The target, an SMI1/KNR4 family protein from Amycolatopsis: MSDEIWAALGATPLEEVRRRAAAIDEQTGITPVEVDGAERFAWNNGGGESAVWYFTPDGRALLLTFDHESDLNLYAEEDYAVQEALYRGVPEDLVRLVRDRPENYESLNLVDPETGAAIHYAGGVFWFDGERWARAEGFLDHCRREGLDPLSESGFAYCLGEYRFGEEFTR

The starting nanobody: QVQLQESGGGLVQAGGSLRLSCAVSGISIDDDTTYWYRQAPGKQRELVAIIPTTGKRLYADSAKGRFTISRDNTKNTVYLQMDNLKPEDTAVYYCNAHIDKDDYWGQGTQVTVSS

In silico complex, binder last:
Amino acid sequence: MSDEIWAALGATPLEEVRRRAAAIDEQTGITPVEVDGAERFAWNNGGGESAVWYFTPDGRALLLTFDHESDLNLYAEEDYAVQEALYRGVPEDLVRLVRDRPENYESLNLVDPETGAAIHYAGGVFWFDGERWARAEGFLDHCRREGLDPLSESGFAYCLGEYRFGEEFTR
Amino acid sequence: QVQLQESGGGLVQAGGSLRLSCAVSGISIDDDTTYWYRQAPGKQRELVAIIPTTGKRLYADSAKGRFTISRDNTKNTVYLQMDNLKPEDTAVYYCNAHIDKDDYWGQGTQVTVSS
């Protein structure tokens, strides 16, 4: 099931991925945001699951998924570098779309006032290089170390069901 | 049986303060992360504050500097102190705990901030 969703995402042209991301954002009542020329769209269920998309004008994308019920929920992790390491392997200009952004989307950009840290909590970190989707290297390395499935335990499989990739989409 | 019960909501003038309580029974608040969410009319429920098992405190940007989450383990209760309240803080506030793949929610407490 989760591998089928991954394959369906990979078989969907980026413009159609973007169109569905925008439609779900509108349906959810979330105001789309422009960040450094990139379009940001989101979805959440109001209960700890979310997907956040960025689409750059040069044909790349970033997808962040979160499920607060999964073992990729790192809220209790005391070393914030563990969370930040999940982004490793993503081009730095894509990661900067998330950093220093006050939009609070469930887990993104939570603030620890004791240290002054803003933390970009995501369970799944995915990006499109212009030709294909990839899972971030740091995210995959963490999943291997912890014995976690990167598609079923990151919020990816849960959240991407909303977009119906590989299926009819009537919005 | 796990139960969460919010209290402490009410009507307050802008600039005022309220302290919300989430009394937890059936489990210890030491065992999992406790959350405060809020839902304004016509909007999705949104995360406000988190207190993980470690006792550190994390806040949404809209709450930082004004809201403080805390807990009292002897009373098995989590608190949300809300200072410098604004009309935009008007919402039903919910506490949530996630234990062993199960989500538990309180019934909510109404906060109304008048201008």

The site was mostly loops: a glycine-rich turn at target Gly46 to Gly48, an acidic stretch from His68 to Glu78, and a neighbouring patch around Leu110 to Pro113 and Tyr121. The nanobody met it with its CDRs and framework. Numbering is sequential along each chain, not an antibody scheme. All structures and effects reported here were computed rather than measured.

Trial 1 changed binder lysine 56 to histidine, leucine 58 to glutamine and tyrosine 59 to lysine, all in CDR2. Lys56 had hydrogen-bonded to the backbone of target Tyr75 and Glu77, Leu58 had packed on Leu110, Asp112 and Tyr121, and Tyr59 had paired backbones with Val111. The modelled interface deteriorated sharply, leaving no reliable pose. Histidine probably lacked lysine's reach, while glutamine put a polar group on a largely nonpolar patch.

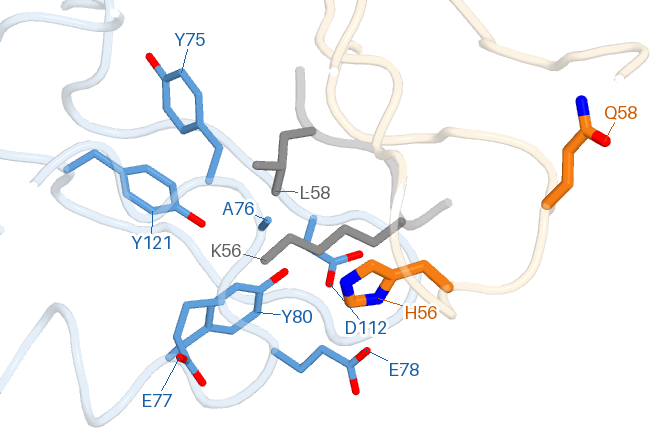
Lysine 56 to histidine and leucine 58 to glutamine, laid onto the earlier pose near target Tyr75, Glu77 and Tyr121, with old side chains gray, new ones orange and the target blue. These views use one predicted model apiece and draw its polar contacts as dashes; the description keeps to bonds found in a majority of the models.

Trial 2 took binder proline 52 to aspartate, and leucine 58 and tyrosine 59 to glutamate. Pro52 had rested on target Tyr75 and Ala76, and the Tyr59 ring on Pro113. The modelled interface was far worse, with no dependable placement. The acidic site plausibly repelled the added carboxylates.

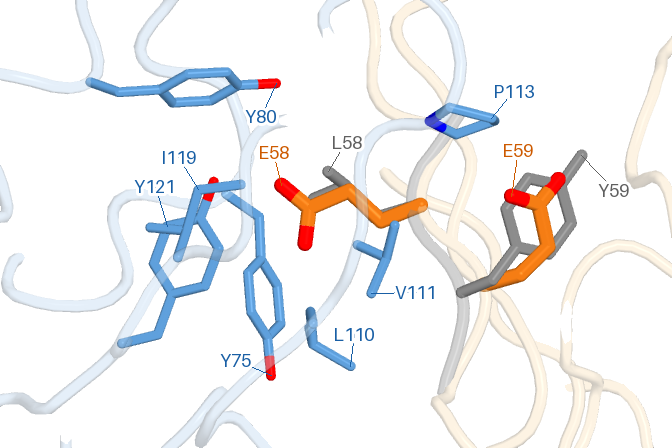
Leucine 58 and tyrosine 59 to glutamate, laid onto the earlier pose near target Leu110, Val111 and Pro113.

Trial 3 combined binder tyrosine 35 to phenylalanine, isoleucine 50 to threonine and tyrosine 59 to valine. Tyr35, in CDR1, had packed on target His68 and Tyr75 and hydrogen-bonded to Asn73, while Ile50 touched Tyr75 and Leu110. A steep deterioration followed, and the pose became uncertain. Losing a hydroxyl and shrinking the other side chains may have weakened the fit.

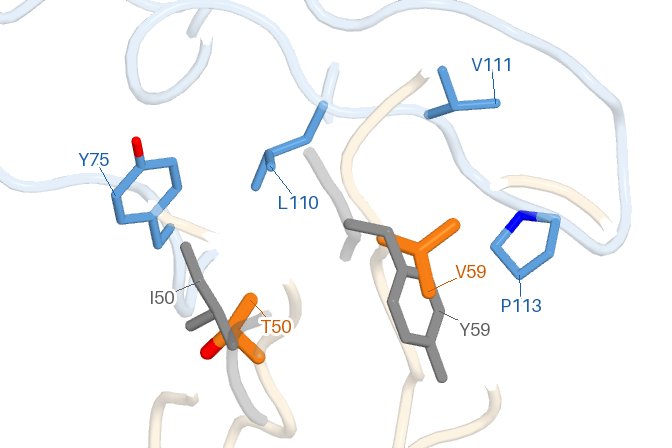
Tyrosine 59 to valine and isoleucine 50 to threonine, with target Tyr75, Leu110 and Pro113.

In trial 4, the replacements were binder threonine 54 to tryptophan, lysine 56 to valine and leucine 58 to valine. Thr54 had touched target Glu78, beside the loop held by Lys56. The modelled interface deteriorated badly and no clear pose emerged. Valine cannot make lysine's side-chain hydrogen bonds, and may have been too short at 58.

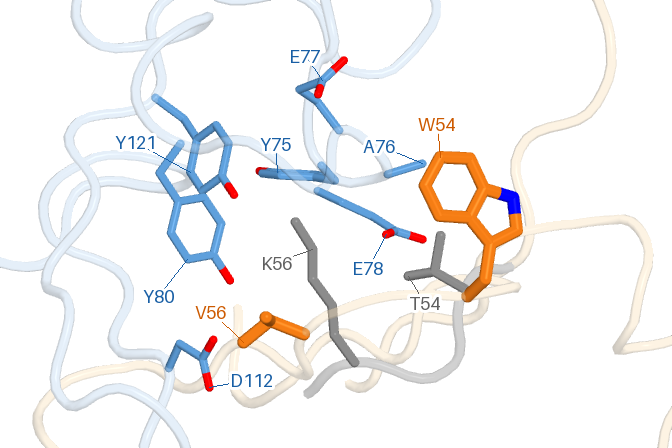
Threonine 54 to tryptophan and lysine 56 to valine, laid onto the earlier pose near target Glu77, Glu78 and Tyr80.

Trial 5 changed binder threonine 54 to methionine, lysine 56 to tyrosine and aspartate 103 to serine. Asp103, in CDR3, had hydrogen-bonded to target His68 while sitting near the like-charged Glu69. The result was a much poorer modelled interface without a trustworthy pose. Removing the positive charge beside target Glu77 and Glu78 was one possible cause.

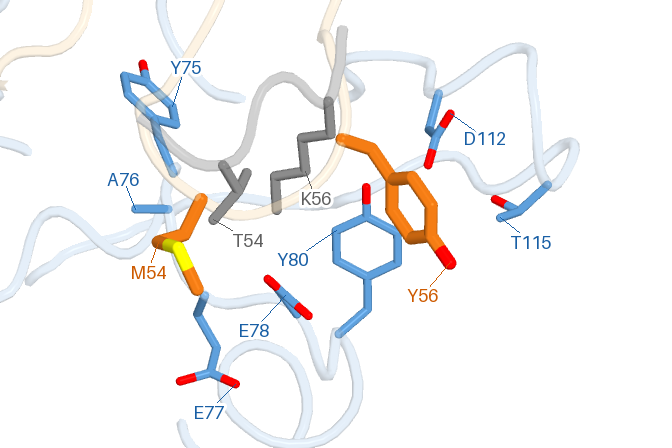
Lysine 56 to tyrosine and threonine 54 to methionine, laid onto the earlier pose near target Glu77, Glu78 and Tyr80.

Trial 6 tried binder proline 52 to tryptophan, tyrosine 59 to methionine and lysine 101 to histidine. Their old partners included target Ala76, Pro113 and the Glu69 backbone, respectively. The modelled interface deteriorated greatly. Trp52 hydrogen-bonded to the Tyr75 backbone and reached Glu77, Glu78 and Tyr80, Met59 kept tyrosine's contacts, and His101 only grazed Asp71. Framework Gln44 and Arg45 lost their hydrogen bonds to the target backbone, so the bulky indole may have levered that end away.

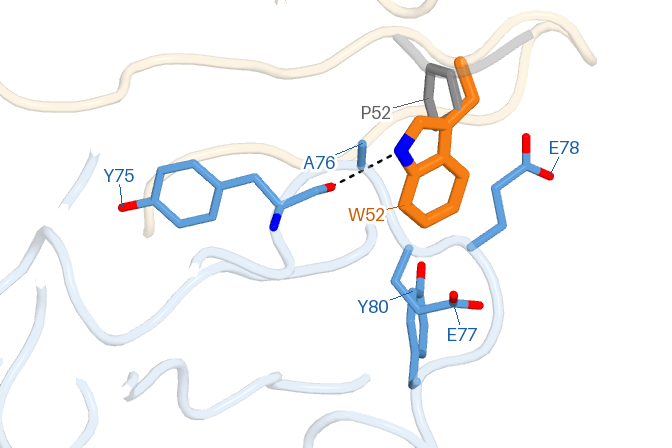
Proline 52 to tryptophan, with the old binder laid onto the new pose, near target Tyr75, Glu78 and Tyr80.

Trial 7 made binder tyrosine 35 to tryptophan, leucine 58 to phenylalanine and tyrosine 59 to asparagine. These positions had touched target Tyr75, Leu110 and Pro113, respectively. The modelled interface suffered heavily and had no settled pose. Larger rings may not have fitted at 35 and 58.

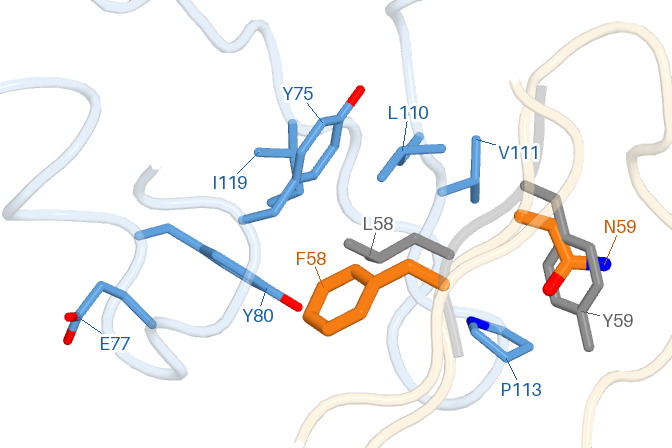
Leucine 58 to phenylalanine and tyrosine 59 to asparagine, with target Tyr75, Leu110 and Pro113.

Trial 8 changed binder threonine 53 to leucine, threonine 54 to serine and aspartate 103 to tyrosine. Thr53 had just brushed target Ala76, Thr54 touched Glu78, and Asp103 bonded to His68. The modelled interface deteriorated markedly. Leu53 found no steady partner and Ser54 stayed on Glu78. Tyr103 packed on Glu69 without the His68 bond, and binder His98 lost its Glu69 contact, perhaps crowded out by the ring.

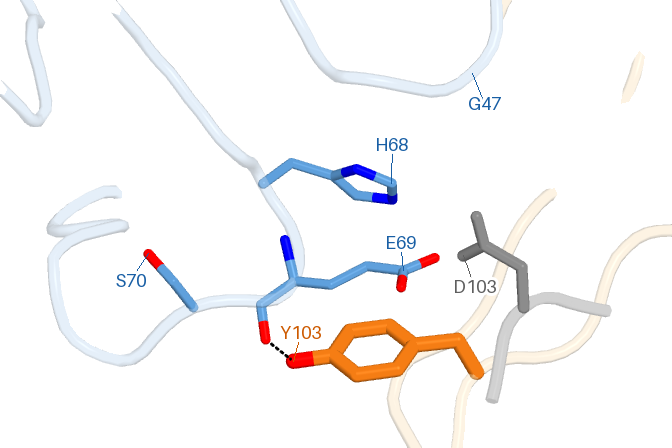
Aspartate 103 to tyrosine, with target Gly47, His68 and Glu69.

Trial 9 brought together binder leucine 58 to phenylalanine, histidine 98 to lysine and aspartate 103 to histidine. Leu58 had lain on the target's Leu110 patch, and the CDR3 pair beside Glu69. Here the modelled interface was far weaker, with no credible pose. Removing an acid and adding a base should have suited this surface, so shape may have mattered more than charge.

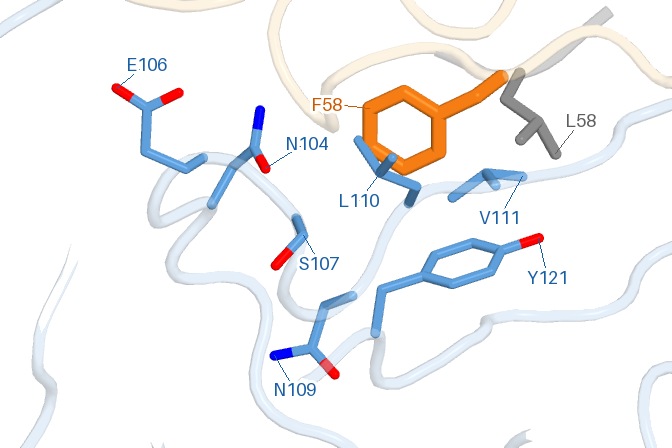
Leucine 58 to phenylalanine, laid onto the earlier pose near target Ser107, Leu110 and Tyr121.

Trial 10 changed binder isoleucine 29 to valine, threonine 33 to glutamate and proline 52 to valine. Only Pro52 had steady contacts, with target Tyr75 and Ala76. The modelled interface improved, and this design became the template. Glu33 hydrogen-bonded to Asn73 and packed on Tyr75, Val52 kept proline's contacts, and Val29 made none. Binder Tyr37, Gln44 and Thr54 also gained hydrogen bonds. Glutamate's longer reach was a plausible contributor, though no replacement was tested alone.

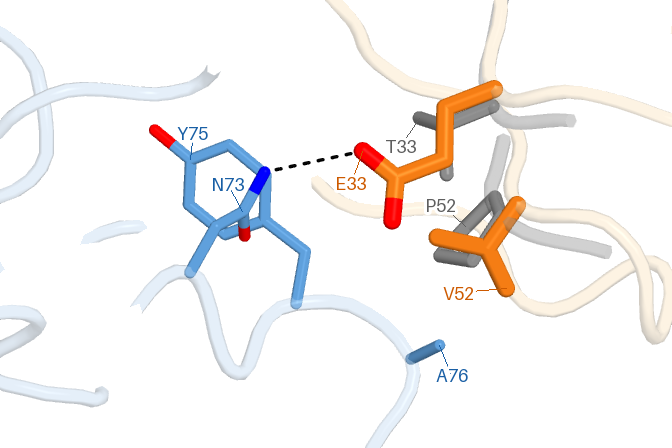
Proline 52 to valine and threonine 33 to glutamate, with target Asn73, Tyr75 and Ala76.

Trial 11 took binder glutamate 33 to isoleucine, arginine 57 to threonine and aspartate 103 to serine. Glu33 had bonded to target Asn73, Arg57 had skimmed Val111 to Pro113, and Asp103 had bonded to His68 near Glu49 and Glu69. The modelled interface was essentially unchanged, and the template stayed. Ile33 kept only the Tyr75 packing, while Thr57 and Ser103 made marginal contact. Relief of charge repulsion may have offset the lost hydrogen bonds.

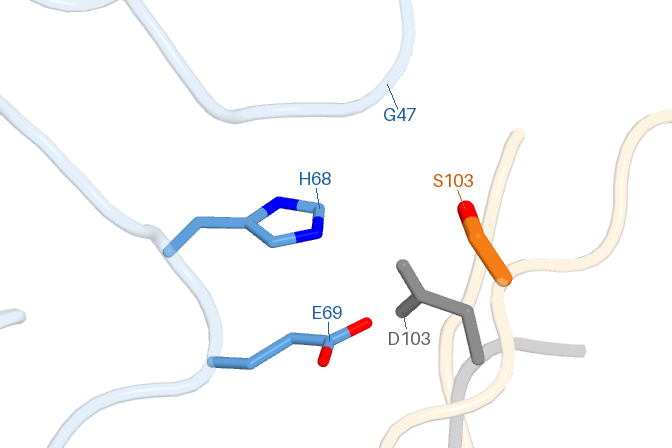
Aspartate 103 to serine, with target Gly47, His68 and Glu69.

In trial 12 came binder leucine 58 to glycine, tyrosine 59 to asparagine and aspartate 100 to leucine. Leu58 had packed on target Tyr75, Asp112 and Tyr121, Tyr59 on Pro113, and Asp100 on nothing consistently. The modelled interface deteriorated severely, losing any defined pose. Glycine presumably left a hole and loosened the strand that paired with Val111.

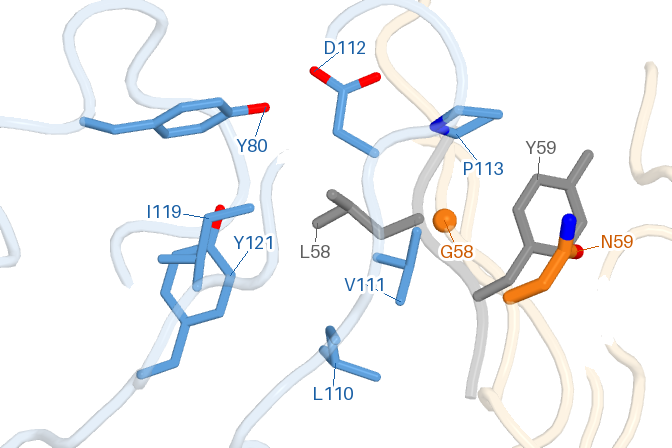
Leucine 58 to glycine and tyrosine 59 to asparagine, laid onto the earlier pose near target Val111, Pro113 and Tyr121.

Trial 13 changed binder lysine 56 to arginine, leucine 58 to proline and aspartate 102 to tryptophan. Lys56 had bonded to target Tyr80 and the Tyr75 and Glu77 backbone, Leu58 had packed alongside, and Asp102 had no steady partner. The modelled interface fell far below the template's, with no reliable pose. Proline could have distorted the strand, so arginine's own effect remained unknown.

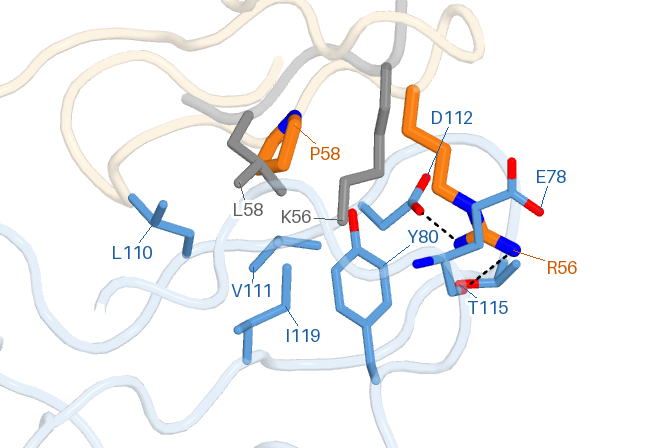
Leucine 58 to proline and lysine 56 to arginine, with target Tyr80, Leu110 and Asp112.

Trial 14 tried binder arginine 57 to tyrosine, leucine 58 to tryptophan and aspartate 100 to asparagine. Of these, only Leu58 had made firm contact, against target Tyr75, Asp112 and Tyr121. The deterioration in the modelled interface was large. The pose shifted: Tyr57 paired backbones with Val111, Trp58 moved to Ser107, and binder Gln44 lost its bonds to Asn44. Asn100 had no steady contact. Tryptophan was probably too big for leucine's space.

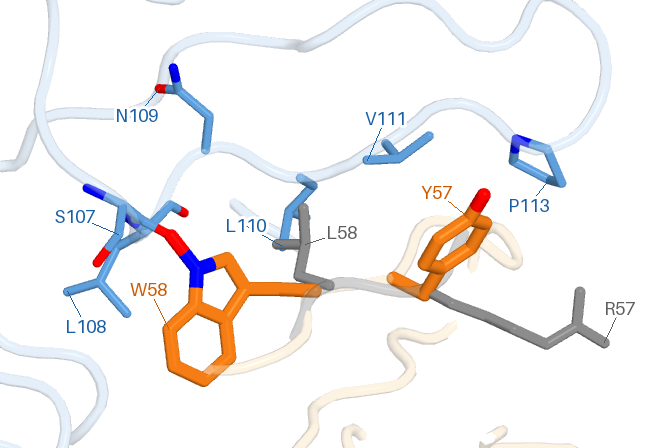
Leucine 58 to tryptophan and arginine 57 to tyrosine, with the old binder laid onto the new pose, near target Ser107, Val111 and Pro113.

Trial 15 combined binder tyrosine 35 to arginine, leucine 58 to lysine and histidine 98 to asparagine. Tyr35 and Leu58 had both packed on target Tyr75, and His98 on Glu69. The modelled interface deteriorated drastically and the placement was unresolved. Even on an acidic target, positive charges seemed a poor substitute for packing around that ring.

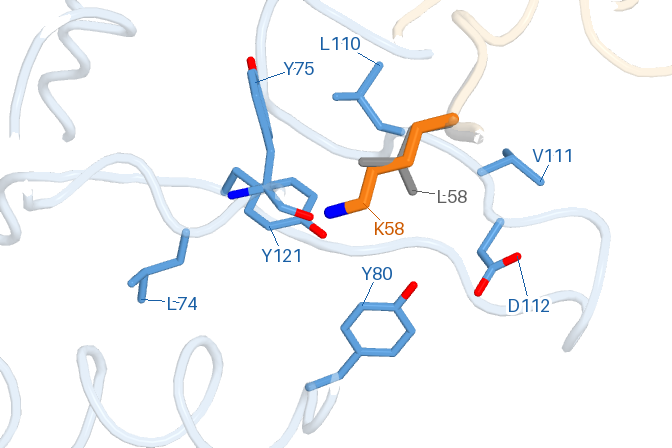
Leucine 58 to lysine, laid onto the earlier pose near target Tyr75, Leu110 and Tyr121.

Trial 16 changed binder aspartate 30 to serine, arginine 57 to threonine and histidine 98 to leucine. Asp30 had no steady contact, Arg57 lay at the rim, and His98 touched target Glu69. An improvement in the modelled interface made this the template. Leu98 packed on both His68 and Glu69, and binder Lys101 gained a salt bridge to Asp71, although Glu33 lost its Tyr75 packing. Ser30 and Thr57 added no contacts. A snugger CDR3 was the likeliest reason, perhaps helped by one fewer acid.

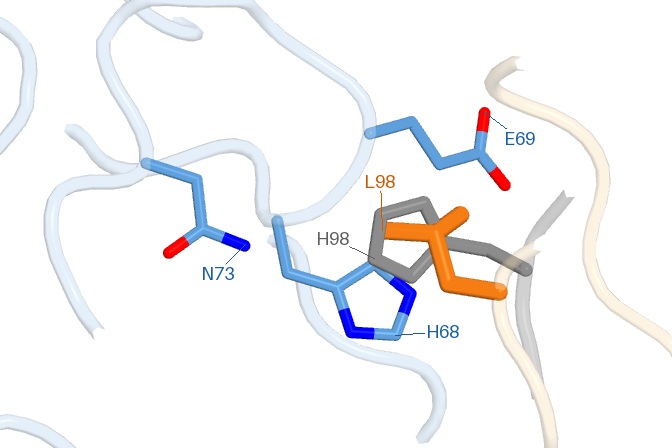
Histidine 98 to leucine, with target His68, Glu69 and Asn73.

Trial 17 made binder tyrosine 35 to glycine, leucine 58 to aspartate and aspartate 103 to tyrosine. Tyr35 and Asp103 had touched target His68, while Leu58 sat among Tyr75, Leu110, Asp112 and Tyr121. The modelled interface deteriorated steeply, with no convincing pose. Deleting a ring and placing an acid beside Asp112 probably both hurt.

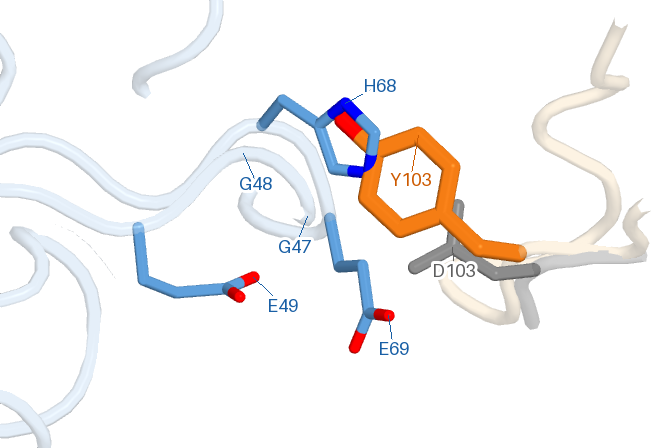
Aspartate 103 to tyrosine, laid onto the earlier pose near target Glu49, His68 and Glu69.

The best design was that of trial 16, which also carried the replacements from trial 10. Its modelled interface was confidently predicted and far better than the starting one.

Its sequence: QVQLQESGGGLVQAGGSLRLSCAVSGISVSDDETYWYRQAPGKQRELVAIIVTTGKTLYADSAKGRFTISRDNTKNTVYLQMDNLKPEDTAVYYCNALIDKDDYWGQGTQVTVSS

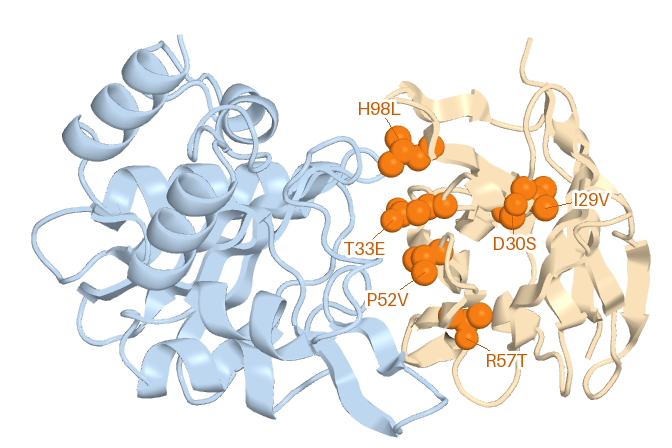
The final complex, with the target pale blue, the binder pale orange and side chains that differ from the start as orange spheres.

The predictions favored a binder that surrounded target Tyr75 with Tyr35, Ile50, Val52 and Leu58, held the adjoining loop with the long, positive Lys56, and paired the Tyr59 backbone with Val111. Every variant altering 35, 56, 58 or 59 did much worse, though always alongside other replacements. The best design also had a hydrogen-bond acceptor at 33 reaching target Asn73, an aliphatic side chain at 98 against His68 and Glu69, and lysine at 101 facing Asp71, with framework Gln44 and Arg45 holding the backbone of target Asn44 and Gly46. Threonine at 57 and serine at 103 appeared tolerable. The predictions argued against bulky rings at 52, 58 or 103, extra acids in CDR2, and trading the packing at 35 or 58 for a charge or a gap.